# Designing a minibinder for a DUF5615 protein

A phenylalanine projects from a helix of the target, a DUF5615 domain-containing protein from Rhodobacterales. Beside it runs a strand that pairs with the second strand of an 88-residue minibinder. All structures and binding outcomes here are predictions from computer-built interfaces, not measurements.

Target sequence: MKFLIDECLSIALVELAIEAGHVESAHVTRRGMQGWKDHQLMHAIIDDDWTLVTRNSDDFRPRSGSTSQTPCYLGQSLHAGLVCLNLPTGSGRDGQIQYFQTALKFIGNPGDLVNKVLEVDPSPENVEQVVLRIYDFPDDKV

Starting binder: SRRPPLSEEEEEAIIDELHREANAELRARGRRPIPREDFARRRERVVAEFRARNPELDGELGPRDYVVAPDLIIIRAPRAGATRRPAQ

The two are predicted to dock like this:
């Protein structure tokens, strides 16, 4: 897979993706995308088949029951996936590494997140765990 | 903690619990519930596929760590690189 690490996440996450076998992964700052508006970033993500990794999840996927077109993945019929690292408040580089490593272990290599969102959340029951949620997006309403 | 292998009855009870959890998540999303037989079959396939793709995770995940529905997978996993307590 080709992970694109969002501006607010550490460049160290690119090394984790490469070590896991995702050798074309990059950080937005090394692709000349730093400071881009969300719609510009979304255009590049779709055109180049990037799998975005972000901690600003509400900018990209809707919350439950959302009807807004503000989230960037809303209205995308085909995409290479979204990884949401929903870190606890105040989490730094070490927390980012732990959450993304956990995600990479479950994605595998080569991995596939086409039309899926992967959420990594803290576990309310156990601070030593995370909760991974993988779901289809767009939501397939029958 | 280490514990003995689960009996078949204990495993079936866990599957029933996970099935209820999956349907609660589907209901919260405005989706139809999944029948138990369909839940169990889909879960078995998804778990097998995930384990085949992630062989280094063999033995790290138990029956309660997978909740699987038609459009939703929930996995409860040890946080990678988490600080381990000396006492277990």
């Amino acid at each position: 897979m080709k992970f694109l690490i969002d501006e607010c996440l550490s460049i160290a996450l690119v090394e984790l993706a490469i070590e896991a076998g995702h050798v074309e992964s990059a950080h937005v700052t090394r692709r000349g995308m730093q400071g881009w508006k969300d719609h510009q970033l979304m255009h590049a993500i779709i055109d180049d088949d990037w799998t975005l990794v972000t901690r600003n999840s509400d900018d990209f996927r809707p919350r439950s029951g959302s009807t807004s077109q503000t989230p960037c993945y809303l209205g995308q019929s085909l995409h290479a996936g979204l990884v949401c690292l929903n870190l606890p408040t105040g989490s730094g580089r070490d927390g980012q590494i732990q959450y993304f490593q956990t995600a990479l272990k479950f994605i595998g290599n080569p991995g596939d997140l086409v039309n899926k969102v992967l959420e990594v959340d803290p576990s309310p029951e156990n601070v030593e765990q995370v909760v991974l949620r993988i779901y289809d997006f767009p939501d397939d309403k029958v | 903690s280490r514990r003995p292998p689960l009996s078949e009855e204990e495993e079936e009870a866990i599957i029933d619990e996970l099935h209820r959890e999956a349907n609660a998540e589907l209901r919260a999303r405005g989706r139809r519930p999944i029948p138990r037989e369909d839940f169990a079959r889909r879960r078995e396939r998804v778990v097998a596929e995930f384990r085949a793709r992630n062989p280094e995770l063999d033995g790290e995940l138990g029956p309660r760590d997978y909740v699987v529905a038609p459009d939703l997978i929930i996995i409860r996993a040890p946080r990678a690189g988490a600080t381990r307590r000396p006492a277990q």

That phenylalanine is the target's Phe106. Each candidate makes its replacements in the binder, starting from the running best.

## 1. R53E and I75E

Problem: Would dropping the candidate with R53E and I75E mean missing a better predicted binder?

Solution: No, predicted binding declines. Binder Arg53, in the second helix, only grazes target Gly108, while Ile75, in the second strand, packs against target Phe106 and Leu132 and forms a backbone hydrogen bond with the latter. The candidate has no reliable pose. A charge probably suits that greasy patch poorly, though either replacement could contribute. The starting binder remains the running best.

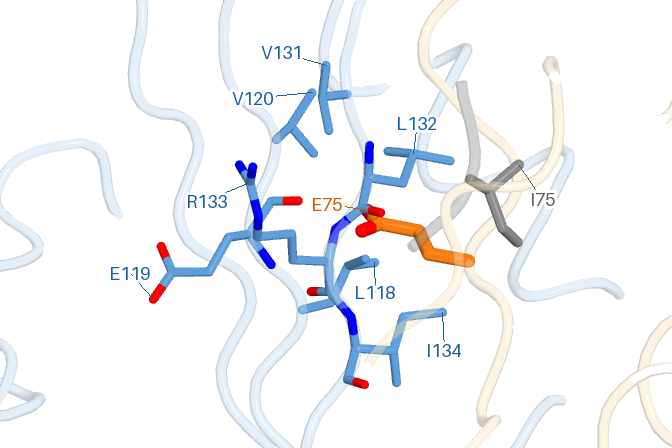
I75E overlaid on the earlier pose near target Val131, Leu132 and Arg133, with the old side chain gray, the new one orange and target residues blue. These views use one predicted model apiece and draw its polar contacts as dashes; the discussion ignores those that don't recur across predictions.

## 2. I75D and A80G

Problem: Are I75D and A80G likely to reinforce the interaction?

Solution: No, they are predicted to undermine it, and no dependable pose emerges. Aspartate puts a short, charged side chain where isoleucine meets target Phe106 and Leu132. Glycine removes the methyl group of binder Ala80, a loop residue resting on target Gln101 and Thr102. This pair alone cannot separate the effects, and neither is kept.

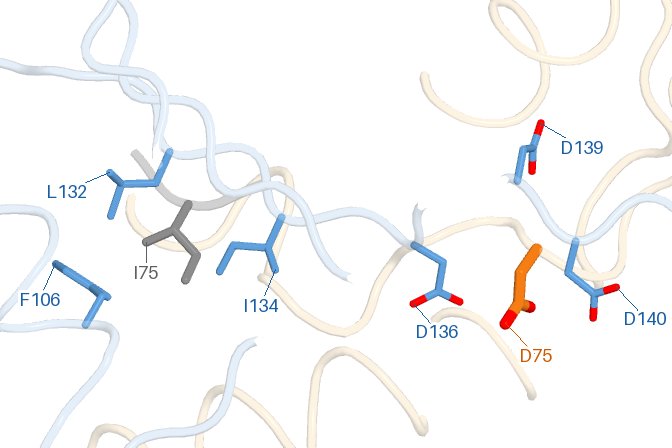
I75D overlaid on the earlier pose, with target Phe106, Leu132 and Ile134.

## 3. Y66I

Problem: How does Y66I change predicted affinity?

Solution: It probably raises it. Position 66, in the binder's first strand, makes no lasting target contact as tyrosine or isoleucine, so contacts do not explain the gain. Isoleucine favors strands and may steady the binder's fold. Y66I joins the running best.

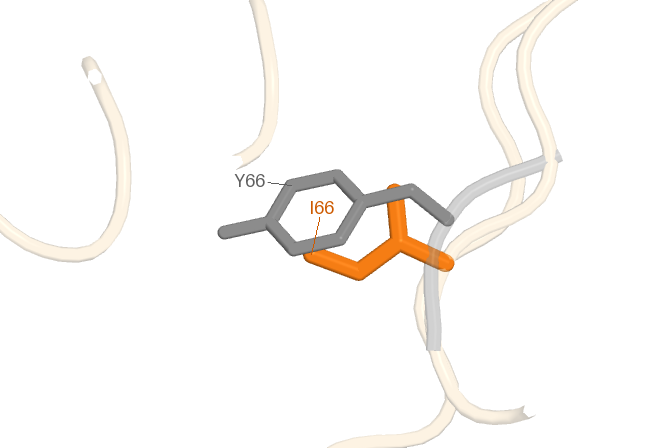
Y66I, with no target residue near enough to draw.

## 4. A77G

Problem: Is the binder predicted to be worse after A77G?

Solution: Yes, far worse. Binder Ala77, in the second strand, makes a backbone hydrogen bond with target Val130. Glycine could make the same bond, yet the candidate cannot be placed with confidence. Its flexibility may loosen the paired strands, and Ala77 stays.

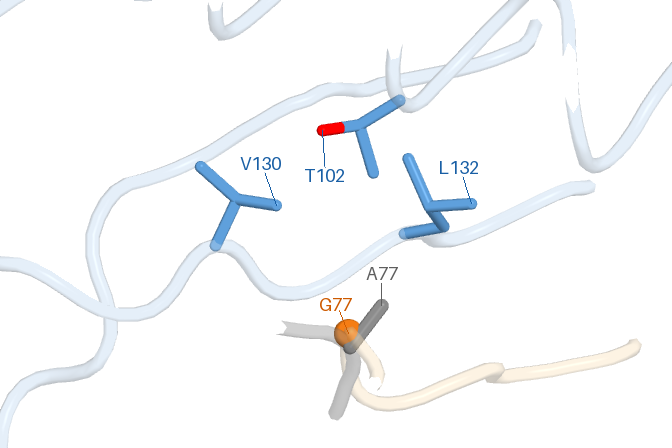
A77G with target Thr102, Val130 and Leu132.

## 5. P5R

Problem: My colleague expects P5R to weaken binding. Do the predictions agree?

Solution: No, predicted binding is comparable. In this loop near the binder's N-terminus, neither proline nor arginine holds a target contact, so the added charge has no evident partner. The running best is unchanged.

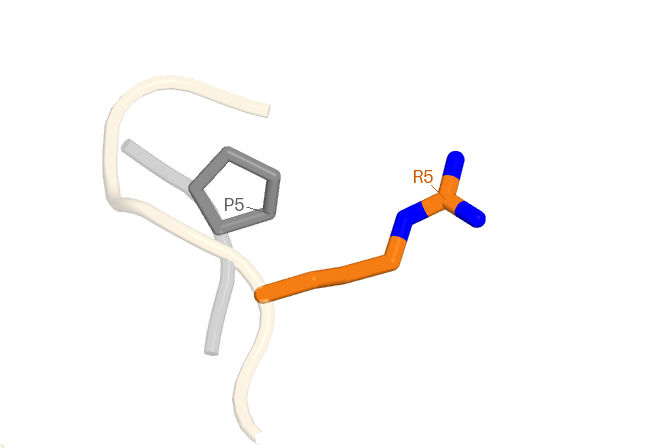
P5R, with no target residue within drawing range.

## 6. A77D

Problem: I'm tempted to drop A77D. Would I miss a better predicted binder?

Solution: No, drop it; predicted binding falls sharply. Where alanine pairs with the backbone of target Val130, aspartate yields no trustworthy pose. It is a poor strand former, and its charge would probably lie uncomfortably near target Val130 and Leu132.

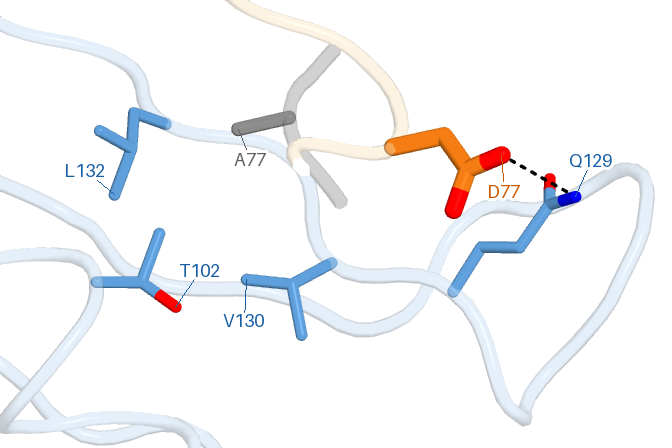
A77D with target Thr102, Val130 and Leu132.

## 7. A80G

Problem: Is A80G alone likely to reinforce the interaction?

Solution: No, it likely leaves it as is. The binder loop loses its packing on target Gln101 and Thr102, but keeps its backbone's hydrogen bond to Thr102 and gains one with the backbone of target Gln98. The methyl group seems dispensable, which points to I75D as the trouble in candidate 2. Without a gain, A80G is not adopted.

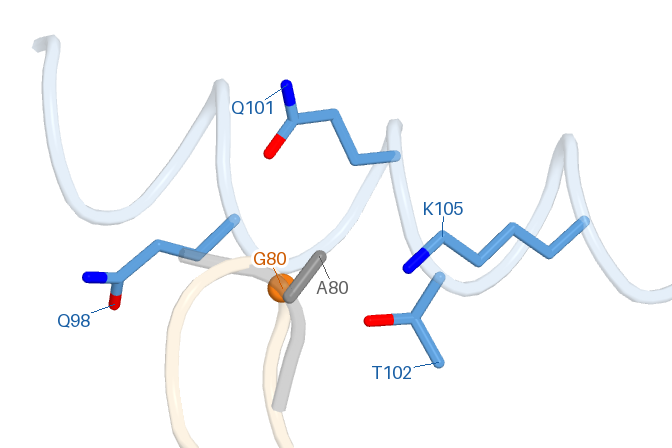
A80G with target Gln98, Gln101 and Thr102.

## 8. R31I and I75K

Problem: How do R31I and I75K change predicted affinity?

Solution: They probably lower it greatly, and the pose becomes uncertain. Isoleucine cannot reproduce the salt bridge from binder loop residue Arg31 to target Asp139, while lysine brings a charge to target Phe106 and Leu132. Either could be costly, and both are discarded.

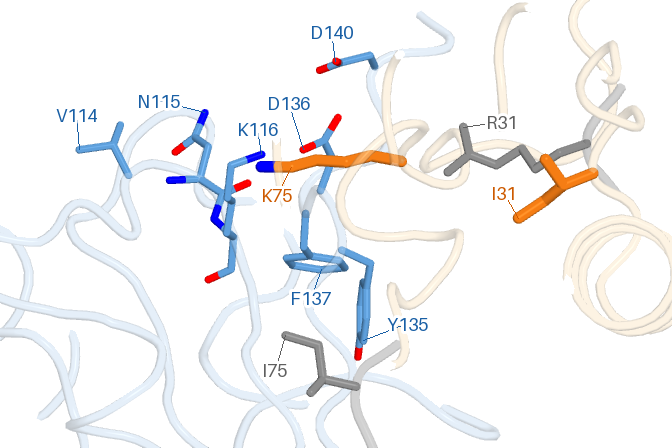
I75K and R31I overlaid on the earlier pose, with target Tyr135, Asp136 and Phe137.

## 9. I75F

Problem: Is the binder predicted to be worse after I75F?

Solution: Yes, it is predicted to bind worse, with no settled pose. Phenylalanine is hydrophobic too, so greasiness alone is not enough. The space against target Phe106 and Leu132 seems to fit a branched aliphatic side chain better than a broad ring. Ile75 stays.

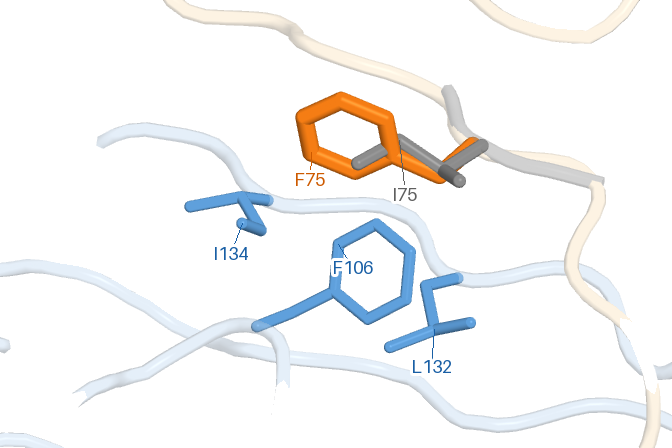
I75F with target Phe106, Leu132 and Ile134.

## 10. I74M

Problem: Is my colleague right to expect poorer binding from I74M?

Solution: No, predicted binding is similar. In the binder's second strand, Ile74 lies against target Arg133; methionine keeps that contact and also reaches target Val131. Meanwhile, binder Asp71 loses its packing and backbone hydrogen bond with target Asp136, and binder Ala80 stops packing on target Thr102. Gains and losses may cancel, and Ile74 remains.

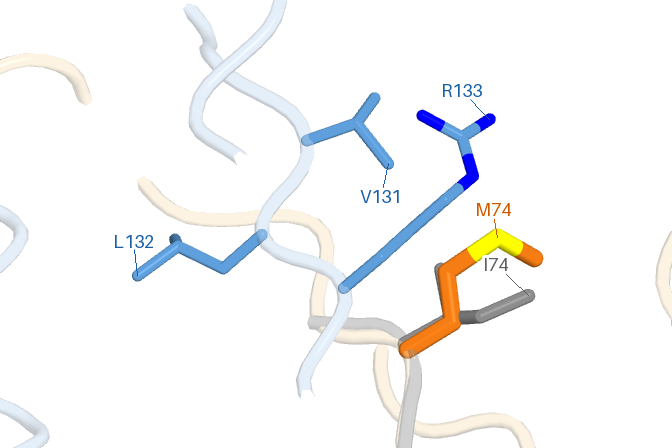
I74M with target Val131, Leu132 and Arg133.

## 11. I73R and I75T

Problem: If I discard the candidate with I73R and I75T, do I lose a better predicted binder?

Solution: No, predicted binding drops steeply, and no convincing pose remains. Binder Ile73 and Ile75 form backbone hydrogen bonds with target Ile134 and Leu132, respectively. Alternate strand residues point the same way, so the charged arginine and smaller, polar threonine probably both face the hydrophobic patch. Their separate costs are unknown, and neither is kept.

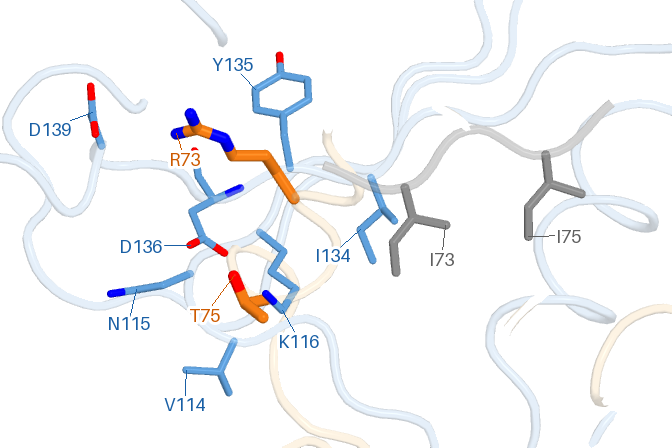
I73R and I75T overlaid on the earlier pose, with target Ile134, Tyr135 and Asp136.

## 12. N54W and A77Q

Problem: Are N54W and A77Q likely to reinforce the interaction?

Solution: No, they likely undermine it severely. Binder Asn54, in a loop, only brushes target Lys105, while Ala77 pairs with target Val130. The candidate lacks a reliable pose and is set aside. Glutamine may crowd a spot suited to alanine, but the bulky tryptophan could also be responsible.

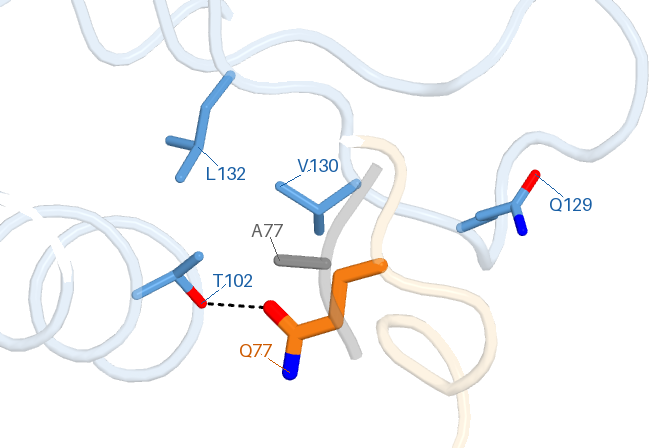
A77Q with target Thr102, Val130 and Leu132.

## 13. R84I

Problem: How does R84I change predicted affinity?

Solution: It probably leaves it unchanged. Arg84, in the binder's tail, hardly reaches target Glu128, and isoleucine makes no regular contact. Binder Ala80 also loses its packing on target Thr102. Neither contact appears to matter much, and the running best stands.

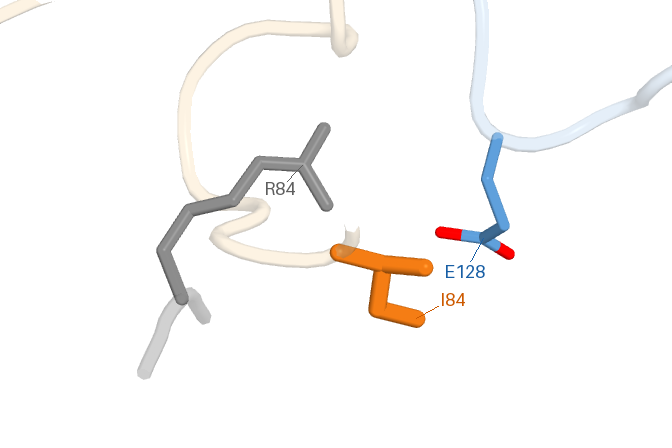
R84I near target Glu128, with the old binder overlaid on the new pose.

## 14. R29W

Problem: Is the binder predicted to be worse after R29W?

Solution: Yes, predicted binding is weaker. Arg29, in the binder's first helix, lies against target Tyr135, whereas tryptophan gives no secure pose. A flexible, positively charged side chain may settle against that ring more easily than a rigid indole does. Arg29 stays.

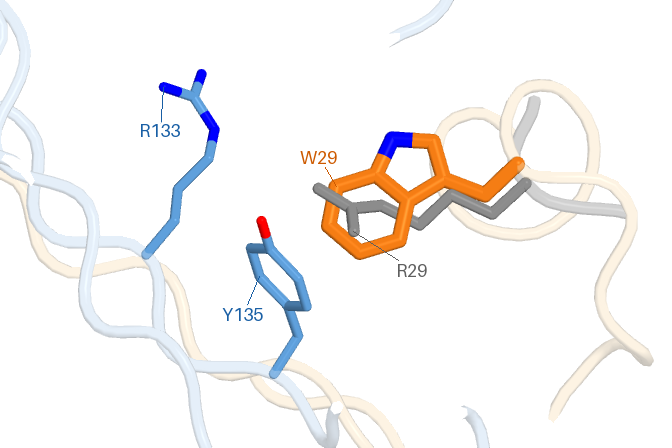
R29W with target Arg133 and Tyr135.

## 15. A82G

Problem: A colleague thinks A82G will bind more poorly. Is that the prediction?

Solution: No, predicted binding is much the same. Binder loop residue Ala82 skims target Glu128, and glycine skims both that residue and target Gln98. Binder Arg79 stops packing on target Gln129, at no apparent cost. This fringe position seems tolerant, but A82G is not carried forward.

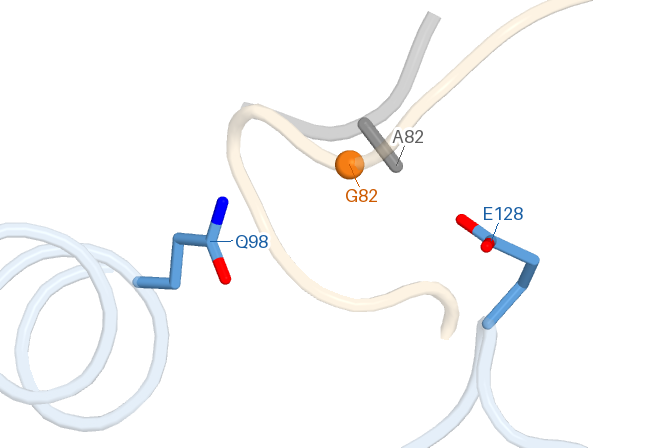
A82G with target Gln98 and Glu128.

## 16. I73L

Problem: I'm tempted to drop I73L. Would that mean missing a better predicted binder?

Solution: Yes, keep it; it is predicted to bind far better. Leucine preserves the backbone hydrogen bond with target Ile134 and adds packing against target Phe106. It has the same atoms as isoleucine but branches farther from the backbone, which probably brings more of its bulk to the ring. I73L joins Y66I in the running best.

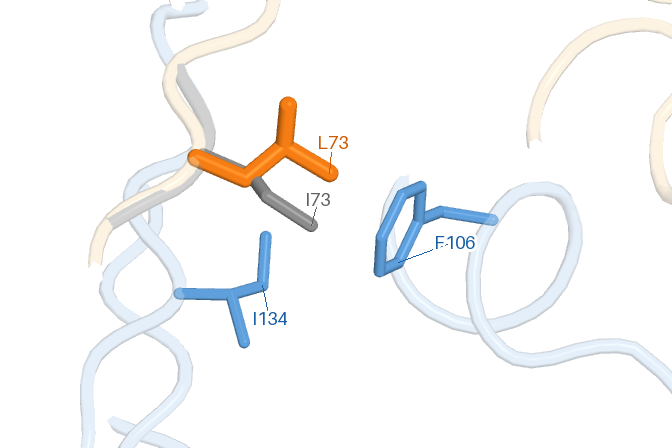
I73L with target Phe106 and Ile134.

## 17. R31G

Problem: Is R31G likely to reinforce the interaction?

Solution: No, it is predicted to undermine it badly. In the running best, binder Arg31 now rests against target Lys141, while glycine holds no contact. Binder Arg29 also leaves target Tyr135, and binder Arg79 loses its salt bridge to target Glu128 and its packing on Gln129. Such scattered losses suggest that Arg31 helps seat the whole binder, and it is retained.

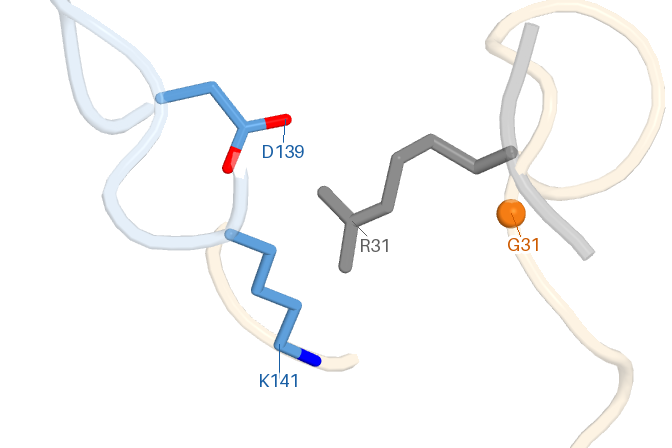
R31G with target Asp139 and Lys141.

## 18. P70G and L72I

Problem: How do P70G and L72I change predicted affinity?

Solution: They probably raise it greatly. Binder loop position 70 has no stable target contact before or after. In the second strand, Leu72 only grazes target Ile134 and Tyr135, whereas Ile72 packs against Tyr135. Binder Ala77 gains packing on target Leu132, while binder Asp71 loses its packing on target Asp136. A freer loop and a strand-favoring residue may seat the strand better, but neither replacement can be credited alone. Both join the running best.

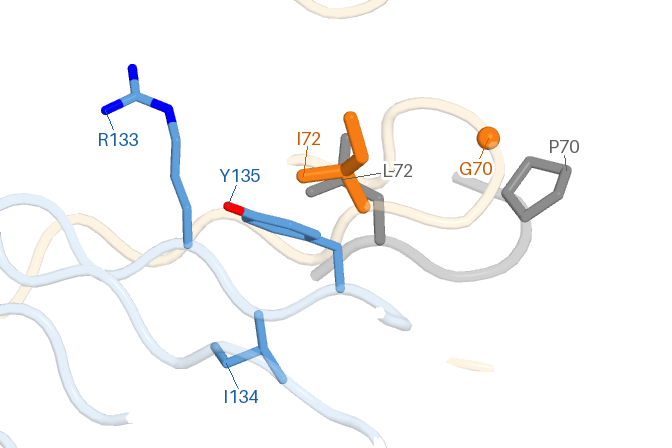
L72I and P70G with target Arg133, Ile134 and Tyr135.

## 19. R76A

Problem: Is the binder predicted to be worse after R76A?

Solution: Yes, predicted binding declines. At this position in the binder's second strand, arginine and alanine both make only glancing contact with target Gln129 and Val130, and binder Ala80 even gains packing on target Gln98. The contacts do not explain the loss. Arg76 stays.

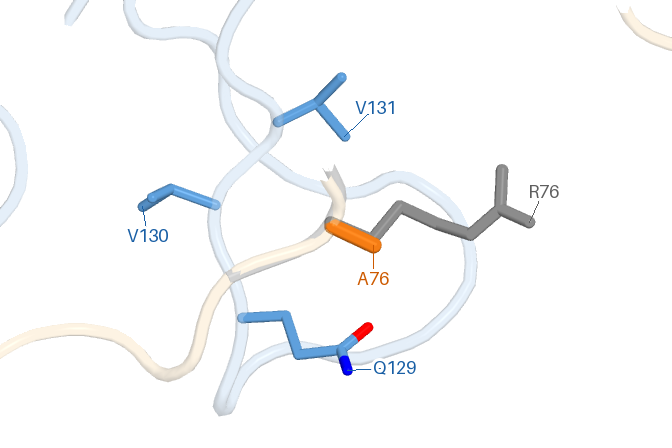
R76A with target Gln129, Val130 and Val131.

## What this target wants from a binder

The best design is candidate 18, carrying Y66I, P70G, L72I and I73L. It has a confidently modelled interface and is predicted to bind far better than the starting binder.

Final binder: SRRPPLSEEEEEAIIDELHREANAELRARGRRPIPREDFARRRERVVAEFRARNPELDGELGPRDIVVAGDILIIRAPRAGATRRPAQ

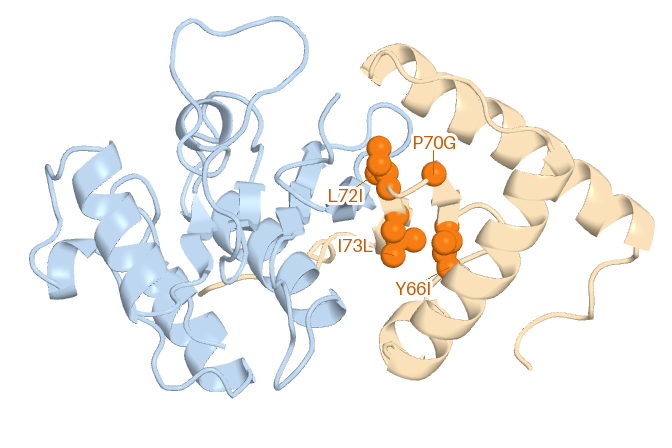
The final complex, with the target pale blue, the binder pale orange and side chains that differ from the start as orange spheres.

The predictions favor a binder strand whose positions 73, 75 and 77 form backbone hydrogen bonds with target Ile134, Leu132 and Val130. Their side chains should be nonpolar and closely fitted: leucine at 73 and isoleucine at 75 against target Phe106, and alanine at 77 against target Leu132. Binder Phe50 and Leu57 add further packing on that ring. On the strand's other face, binder Ile72 meets target Tyr135, and isoleucine or methionine at 74 lies along target Arg133.

Charged residues surround this core. Binder Glu25, Arg31, Glu60 and Arg79 form modelled salt bridges with target Arg133, Asp139, Lys105 and Glu128, respectively. Of these, only Arg31 is tested, and the predictions favor keeping it. They also favor Arg29, Ile66 and Arg76, and Gly70 paired with Ile72, while binder positions 5, 80, 82 and 84 tolerate the replacements tried.

The predictions argue against an aromatic ring at binder position 75, tryptophan at 29, and glycine at 31 or 77. Every candidate with a charged or polar side chain at 73, 75 or 77 is also predicted to bind worse, though only A77D tests this in isolation.